# A helical minibinder on the surface of RidA

The starting design is a 66-residue minibinder that lays two helices against the bacterial enamine deaminase RidA. Every structure and outcome here is predicted, and none rests on a binding measurement.

Target sequence: MIEEIIKVKSGSILEDKESYSRVLVLGKWIFMSLTAGRDYKTRAMPDTAVAQAEQAFRNVEGALTSVGATLADVVRSRVFIPNQSDVKEVMAFIGEKFRGIDPASCVTCSPLGGPEYLFEIEITAWRGASKLPQKYLNISL

Starting binder: HLTKEEKDQLKARYEVMRAVLRVVLVEEREQAEQGAPPGVQEGTREIRERLQAGRAAIERTLAADQ

Predicted complex (target, then binder):
């Protein structure tokens, strides 16, 4: 029985000012807020979309580990790539990261919080999804 | 030597893992009581063990810094 909801903040002033959590855990459901490719230790933001995506995945994986999950437990991803010209290269990278995991996906080219942001990702995981029996079926759309 | 910021980050991570471990322990107990498939029970046990190991590693790091 679920008796609590766990709301995790990362020390960012924006989380308090804008009333959101970095990670929210509700039973097996894990919801992450939109995650950028900033290196939390150096505060550096890489200057290409792919490099930001690489760092964002490291940030996501670190947060997932803290809440008992791994990238293999991701069931939904939403990908934000402001510049359409970056989509092909970034999505090739993401395709490799999610190989064999295959979450439901959304990809959009929308502005982000400032010009330096070239990539962000929203992750939803279900703790232990990778350990469930997997069934692979095909349909024609 | 760890900086104050680094120690605070480790302590925060420790407390998150502790909170999640409480949830996972309940899940593991319920799965055993309900006779969940062995693969599901093993998966939950692995998650518990990873969280326990992660907390132990943080404890060792903080203790070694003293």
């Amino acid at each position: 029985m679920i008796e609590e909801i766990i709301k995790v903040k990362s020390g960012s002033i924006l989380e308090d000012k804008e009333s959101y959590s970095r990670v929210l855990v509700l039973g097996k459901w894990i919801f992450m807020s939109l995650t950028a490719g900033r290196d939390y230790k150096t505060r550096a933001m890489p200057d290409t979309a792919v490099a930001q995506a690489e760092q964002a995945f490291r940030n996501v994986e670190g947060a997932l580990t803290s809440v008992g999950a791994t990238l293999a437990d991701v069931v939904r991803s939403r990908v934000f790539i402001p510049n359409q010209s970056d989509v092909k290269e970034v999505m090739a990278f993401i395709g490799e990261k999610f190989r064999g995991i295959d979450p439901a996906s959304c990809v959009t080219c929308s502005p982000l919080g400032g010009p330096e942001y070239l990539f962000e990702i929203e992750i939803t995981a279900w703790r232990g999804a990778s350990k469930l029996p997997q069934k692979y079926l095909n349909i024609s759309l | 030597h760890l900086t104050k910021e680094e120690k605070d980050q480790l302590k925060a991570r420790y407390e998150v893992m502790r909170a999640v471990l409480r949830v996972v322990l309940v899940e593991e107990r319920e799965q055993a009581e309900q006779g969940a498939p062995p693969g599901v029970q093993e998966g939950t046990r692995e998650i518990r063990e990873r969280l326990q190991a992660g907390r132990a590693a943080i404890e060792r790091t903080l203790a070694a810094d003293q």

On the binder's first helix, Val16, Met17, Ala19 and Val20 cover a patch formed by target Ile6, Val8, Ser66 and Val67. Binder Arg13 hydrogen-bonds to target Gly62 and Ser66, while binder Glu27 pairs with target Lys28 and Arg127. The second helix crosses target Gly68 and reaches target Lys131. Each mutant is built on the best design so far, the current lead, and compared with it. All replacements are in the binder.

## The contact face of the first helix

The first mutant has aspartate in place of Gln31, and it outperforms the starting design in silico. The glutamine only grazes target Lys28, and the aspartate holds no lasting contact. Direct contacts therefore do not explain the gain, although a negative charge near the lysine may help at a distance. Asp31 is carried forward.

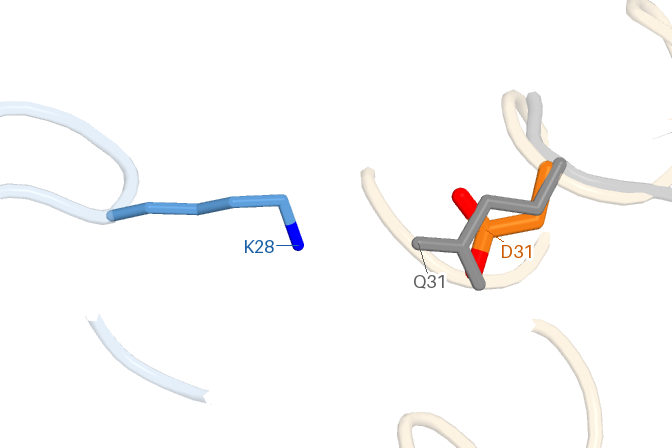
Aspartate in place of Gln31 near target Lys28, with the old side chain in gray, the new one in orange and the target in blue. These views use one predicted model apiece and draw its polar contacts as dashes; only those that persist from model to model count as bonds in the text.

With aspartate in place of Glu27, predicted binding is weaker. The glutamate lies against target Lys28 and forms salt bridges with both it and target Arg127, whereas the mutant cannot be placed reliably. Aspartate keeps the charge but is one methylene shorter, which suggests that length matters here.

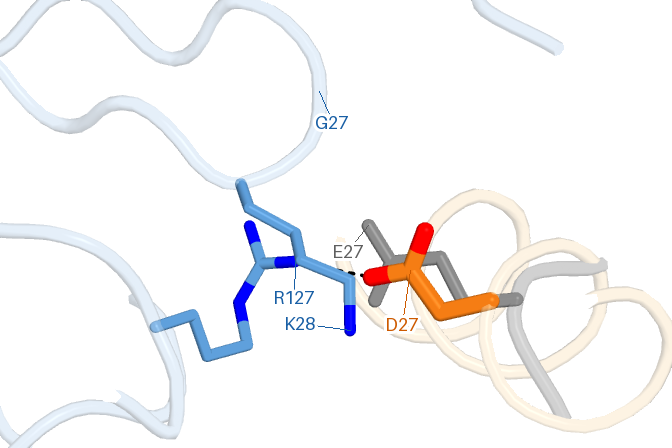
Aspartate in place of Glu27, with target Gly27, Lys28 and Arg127.

Glutamine in place of Met17 is computed to be unfavorable. Methionine rests on target Ser66, and with a polar amide of similar length the binder's position becomes uncertain. No new contacts can be read to establish why.

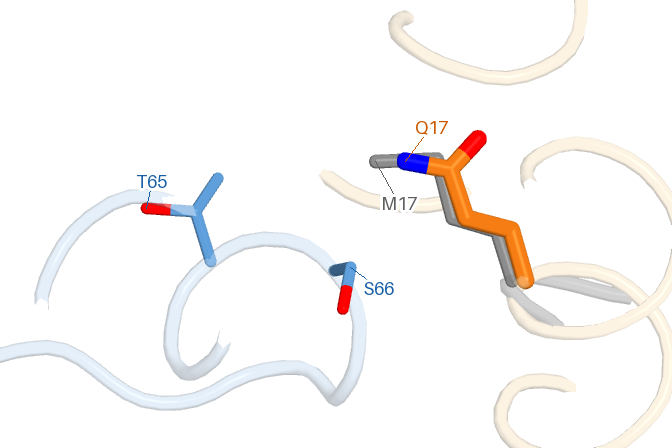
Glutamine in place of Met17, beside target Thr65 and Ser66.

Asparagine in place of Met17, together with aspartate in place of Gly35, leaves predicted binding about the same. Asparagine only brushes target Ser66, and loop position 35 has no stable contact in either form. Binder Val16 loses its contact with target Ser66 as binder Ala19 settles against target Ile6, so the shifts may offset each other. Methionine appears dispensable in this combination, but the current lead is unchanged.

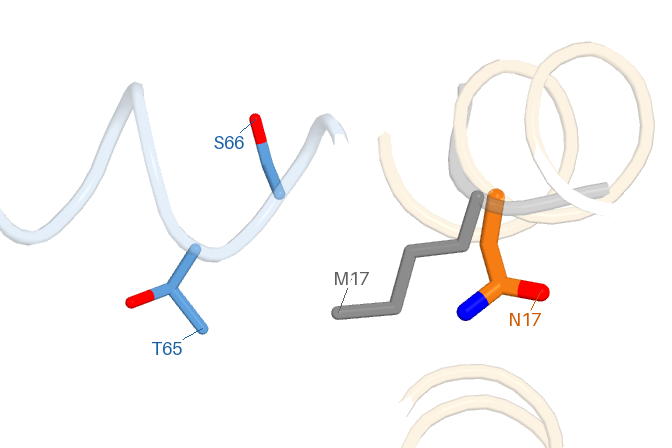
Asparagine in place of Met17, beside target Thr65 and Ser66.

A mutant with phenylalanine in place of Arg13 and glycine in place of Glu46 underperforms in silico. In the current lead, the arginine touches target Ser66 and hydrogen-bonds to the backbone of target Gly62, and the glutamate pairs with target Lys131. Neither new residue can supply these polar interactions, and no dependable binding mode emerges. The loss cannot be assigned to either replacement alone.

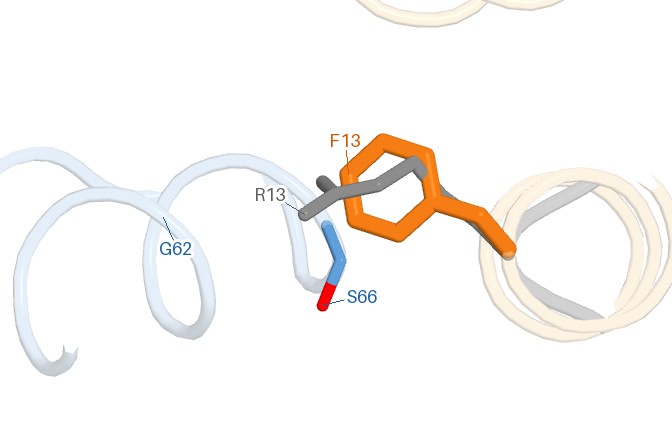
Phenylalanine in place of Arg13, with target Gly62 and Ser66.

Leucine in place of Val20 brings a large predicted loss. Valine sits against target Val67 in the middle of the contact face, and the leucine mutant has no well-defined position on the target. Both side chains are hydrophobic, so the likely difficulty is shape: the longer leucine may not fit a space that suits valine.

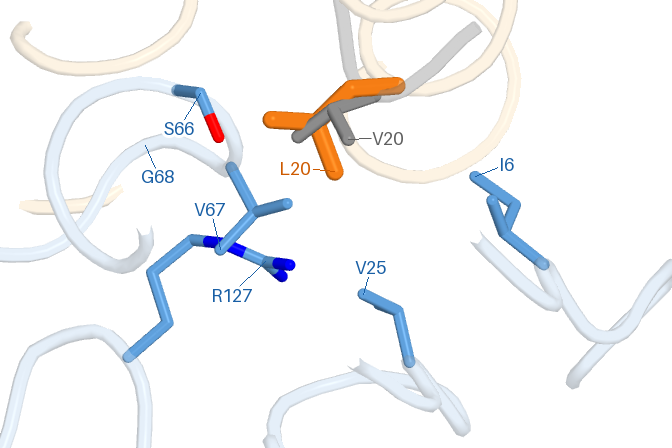
Leucine in place of Val20, among target Ile6, Val25, Ser66, Val67, Gly68 and Arg127.

Histidine in place of Glu30 is computed to be roughly neutral and is not kept. The glutamate's hydrogen bond to the backbone of target Met1 disappears, and histidine makes no lasting contact of its own. Chain ends are often mobile, which may be why this bond seems to be worth little.

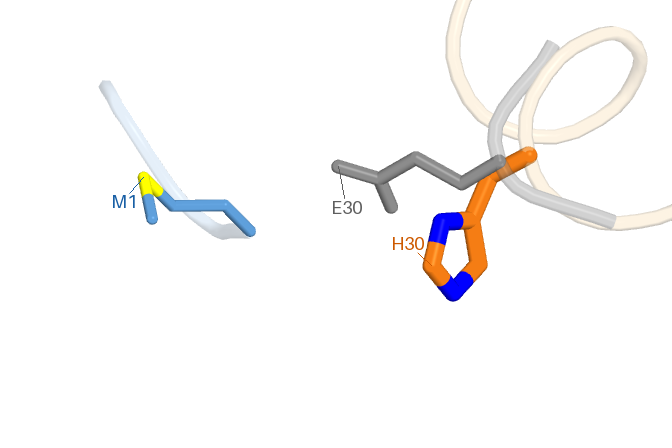
Histidine in place of Glu30, near target Met1.

With leucine in place of Arg13 and tyrosine in place of Glu27, predicted binding is far weaker. The pair removes both the side chain that hydrogen-bonds to target Gly62 and the charge that engages target Lys28 and Arg127, and the complex can no longer be modelled with confidence. Losing polar anchors at two separate points on the helix is a plausible cause, though their shares are unknown.

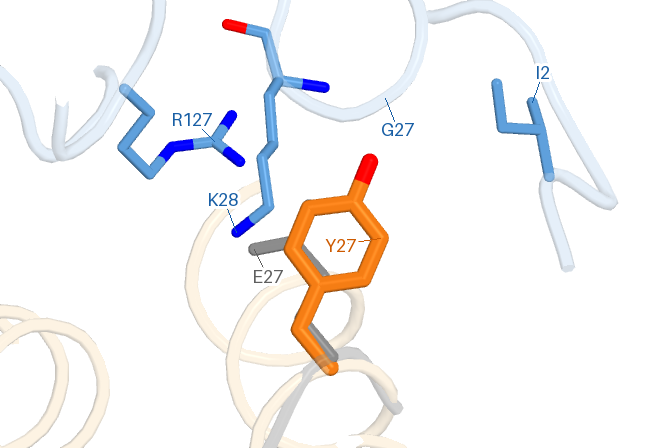
Tyrosine in place of Glu27, overlaid on the earlier design's pose, with target Ile2, Gly27, Lys28 and Arg127.

## Around the target's Ser66 and Gly68

Tyrosine in place of Glu5 comes with serine in place of Ile47, and the modelled interface improves. Position 5 trades a salt bridge to target Arg43 for a glancing contact with target Tyr40. Serine preserves the isoleucine's contacts with target Gly68 and Arg127 and adds a hydrogen bond to the Gly68 backbone, which has no side chain to shield it. Binder Thr44 also gains a hydrogen bond to target Lys28, and binder Arg50 meets target Thr70. A small polar residue may let the second helix seat better, but neither replacement is tested alone. Both enter the current lead.

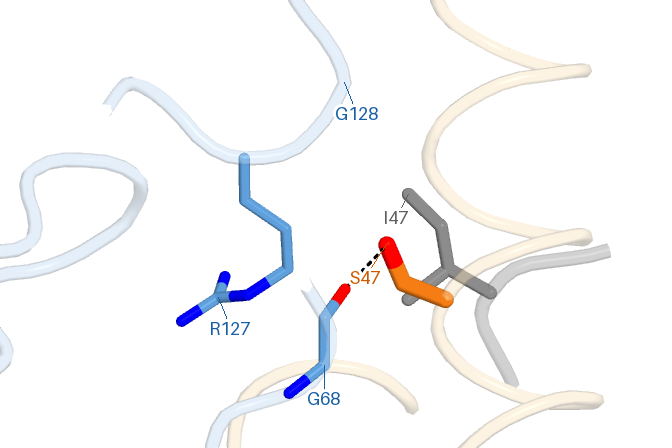
Serine in place of Ile47, with target Gly68, Arg127 and Gly128.

Tryptophan in place of Glu42, combined with threonine in place of Ser47, gives a predicted loss. The glutamate lies along target Lys131 and forms a salt bridge with it, while tryptophan finds no steady partner. Threonine still touches target Gly68 and Arg127 but lacks the backbone hydrogen bond, and the contacts just gained by binder Thr44 and Arg50 vanish. Either replacement could be responsible.

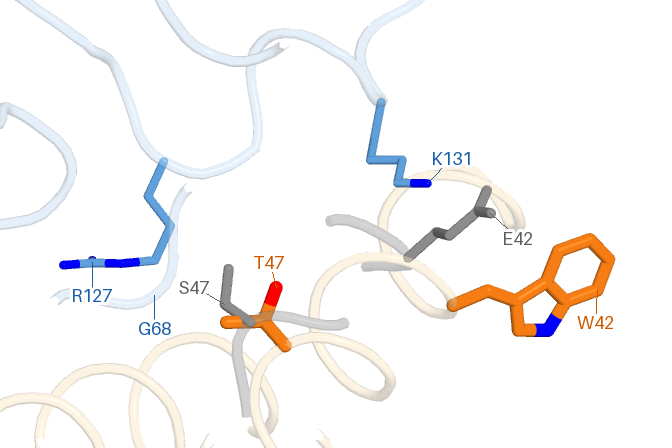
Threonine in place of Ser47 and tryptophan in place of Glu42, with target Gly68, Arg127 and Lys131.

The mutant with valine in place of Met17 underperforms in silico. Methionine spans target Thr65 and Ser66 in the current lead, whereas valine reaches only Ser66. Lost contact is unlikely to be the whole explanation, since the short asparagine is tolerated in its double mutant. Valine's β-branch, which suits helices poorly, may contribute.

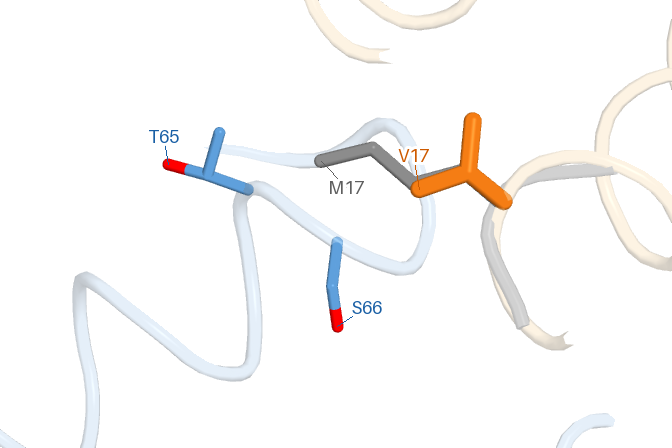
Valine in place of Met17, beside target Thr65 and Ser66.

Lysine in place of Ser47 is computed to be strongly unfavorable. Serine fits against target Gly68 and Arg127, but with lysine the binder has no reliable placement. Because isoleucine is accommodated here in the starting design, the missing hydroxyl is probably only part of the cost. A long, positive side chain next to target Arg127 may both crowd and repel it.

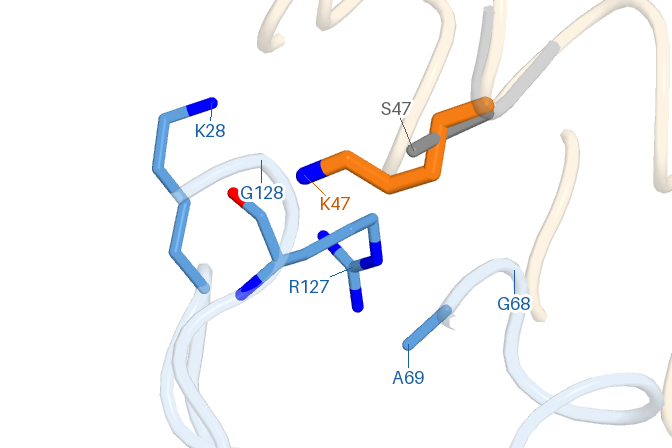
Lysine in place of Ser47, overlaid on the earlier design's pose, with target Lys28, Gly68, Ala69, Arg127 and Gly128.

## The target's lysines and the edges of the site

With alanine in place of Gly43, the modelled interface deteriorates. Glycine just skims target Gly128 and Lys131, and the added methyl group presses on that lysine. Binder Glu27 and Asp31 gain interactions with target Lys28, and binder Val40 meets target Leu132. These additions do not explain the loss, and they show that more contacts need not mean a better design.

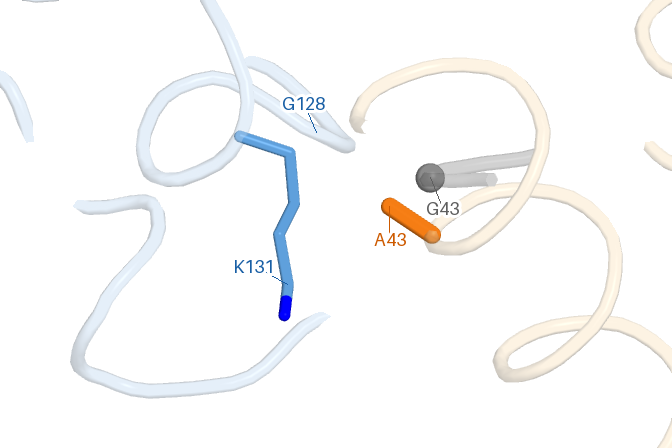
Alanine in place of Gly43, with target Gly128 and Lys131.

Aspartate in place of Glu27, now on the lead carrying Tyr5 and Ser47, again weakens predicted binding. This time the salt bridges to target Lys28 and Arg127 are seen to survive, and binder Asp31 gains one to the same lysine. What disappears is the packing of residue 27 against target Lys28, so glutamate's extra methylene may provide a fit that charge alone cannot.

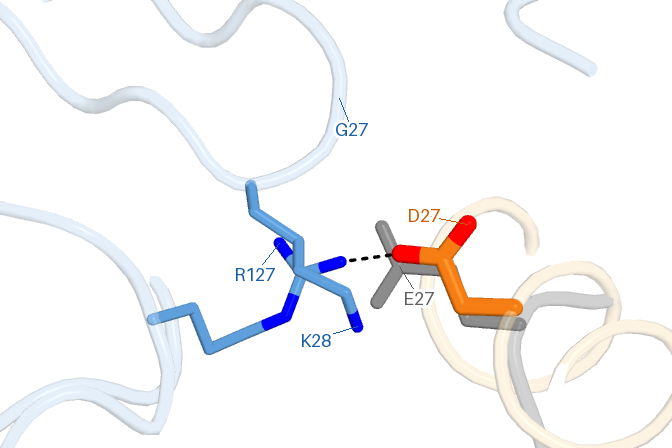
Aspartate in place of Glu27, shown with target Gly27, Lys28 and Arg127.

Phenylalanine in place of Ala19 makes no appreciable difference in silico. Like alanine, the ring only grazes target Glu4 and Ile6, so its extra surface seems to go unused. Elsewhere, binder Tyr5 gains a contact with target Lys41 and binder Arg13 loses one with target Ser66. Ala19 stays.

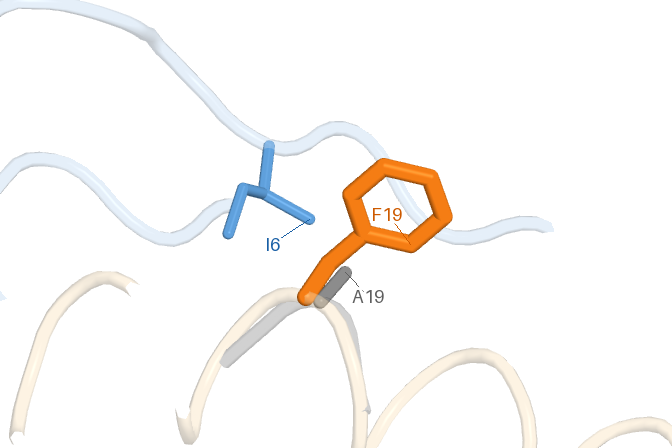
Phenylalanine in place of Ala19, near target Ile6.

Aspartate in place of Glu46 yields a predicted gain and joins the current lead. The shorter acid still lies against target Lys131 but gives up the salt bridge, while distant binder Tyr5 picks up a contact with target Lys41. The contacts offer no clear reason for the gain. The same shortening is unfavorable at position 27, so even a conservative replacement depends on its surroundings.

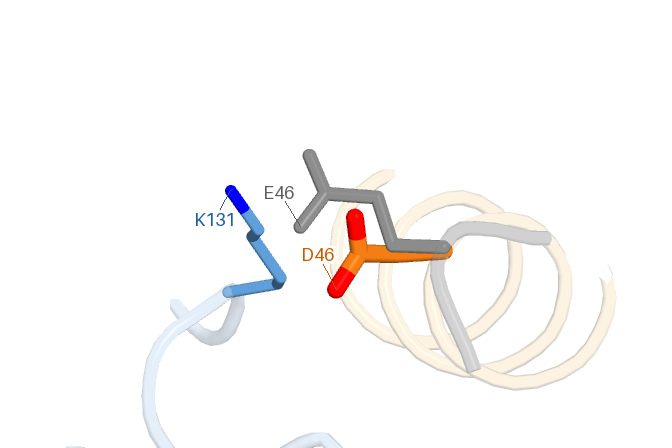
Aspartate in place of Glu46, beside target Lys131.

Histidine in place of Tyr5 performs on a par with the current lead in silico. Tyrosine hydrogen-bonds to the backbone of target Tyr40 and leans on target Lys41, and histidine maintains neither contact. This edge of the site apparently contributes little. Tyr5 is retained.

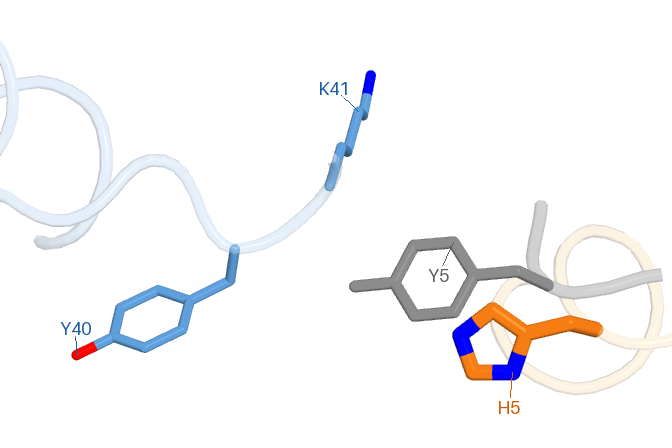
Histidine in place of Tyr5, with target Tyr40 and Lys41.

With glutamate in place of Asp31, predicted binding is stronger. Aspartate has no persistent contact in the current lead, whereas glutamate forms a salt bridge with target Lys28. It combines the length of the original glutamine with the charge of aspartate, which probably explains why it fares best of the three. Glu31 is carried forward.

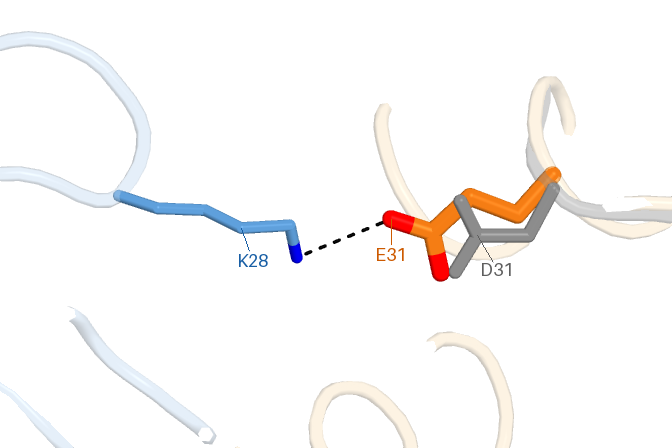
Glutamate in place of Asp31, near target Lys28.

Isoleucine in place of Gly39 makes the modelled interface deteriorate sharply. Glycine lightly touches target Lys131 and Leu132, while isoleucine lodges against target Lys131 and Pro133. Binder Glu42 loses its packing on that lysine, although binder Asp46 gains a salt bridge to it and binder Glu30 meets target Met1. As at position 43, added bulk may disturb the close approach of the second helix.

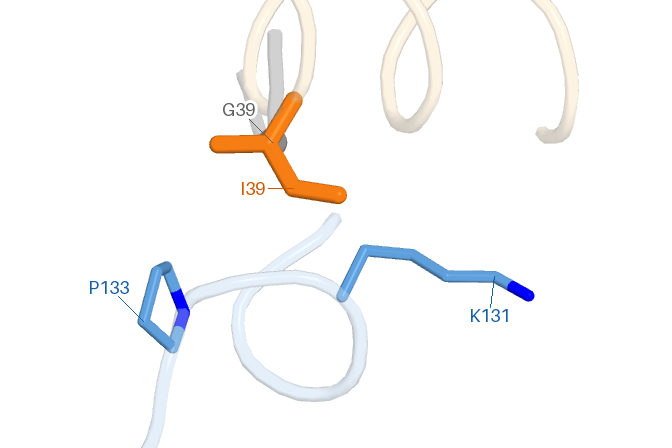
Isoleucine in place of Gly39, with target Lys131 and Pro133.

## The interface as a whole

The best design overall has tyrosine in place of Glu5, glutamate in place of Gln31, aspartate in place of Glu46 and serine in place of Ile47. It far outperforms the starting design in silico, and its interface is modelled with confidence.

Final binder: HLTKYEKDQLKARYEVMRAVLRVVLVEEREEAEQGAPPGVQEGTRDSRERLQAGRAAIERTLAADQ

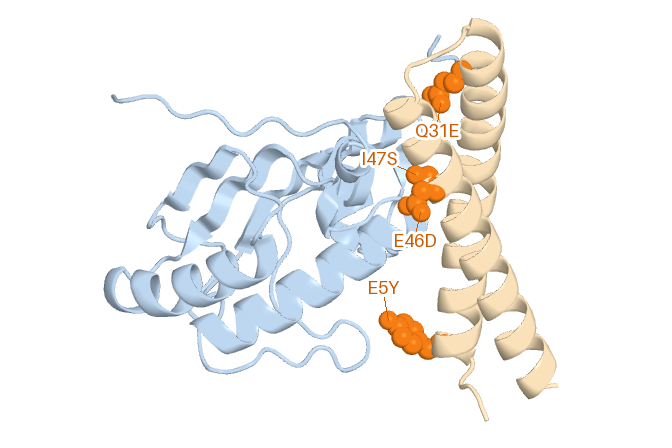
The final complex, with the target in pale blue, the binder in pale orange and the side chains that differ from the start as orange spheres.

The predictions favor a binder that meets RidA with compact side chains at the center and acids beside its basic loops. On the first helix, they favor valine at position 20 against target Val67, and glutamates at 27 and 31 to reach target Lys28, with Glu27 also engaging target Arg127. Methionine at 17, over target Thr65 and Ser66, is preferred to glutamine or valine. Binder Arg13 may be worth keeping, although it is only replaced in double mutants.

On the second helix, the favored arrangement has serine at 47 against the backbone of target Gly68, aspartate at 46 beside target Lys131, and glycines at 39 and 43. Binder positions 5, 19 and 30 appear more tolerant. The predictions argue against extra bulk at 20, 39 or 43, a shorter acid at 27, and a long, positive side chain at 47.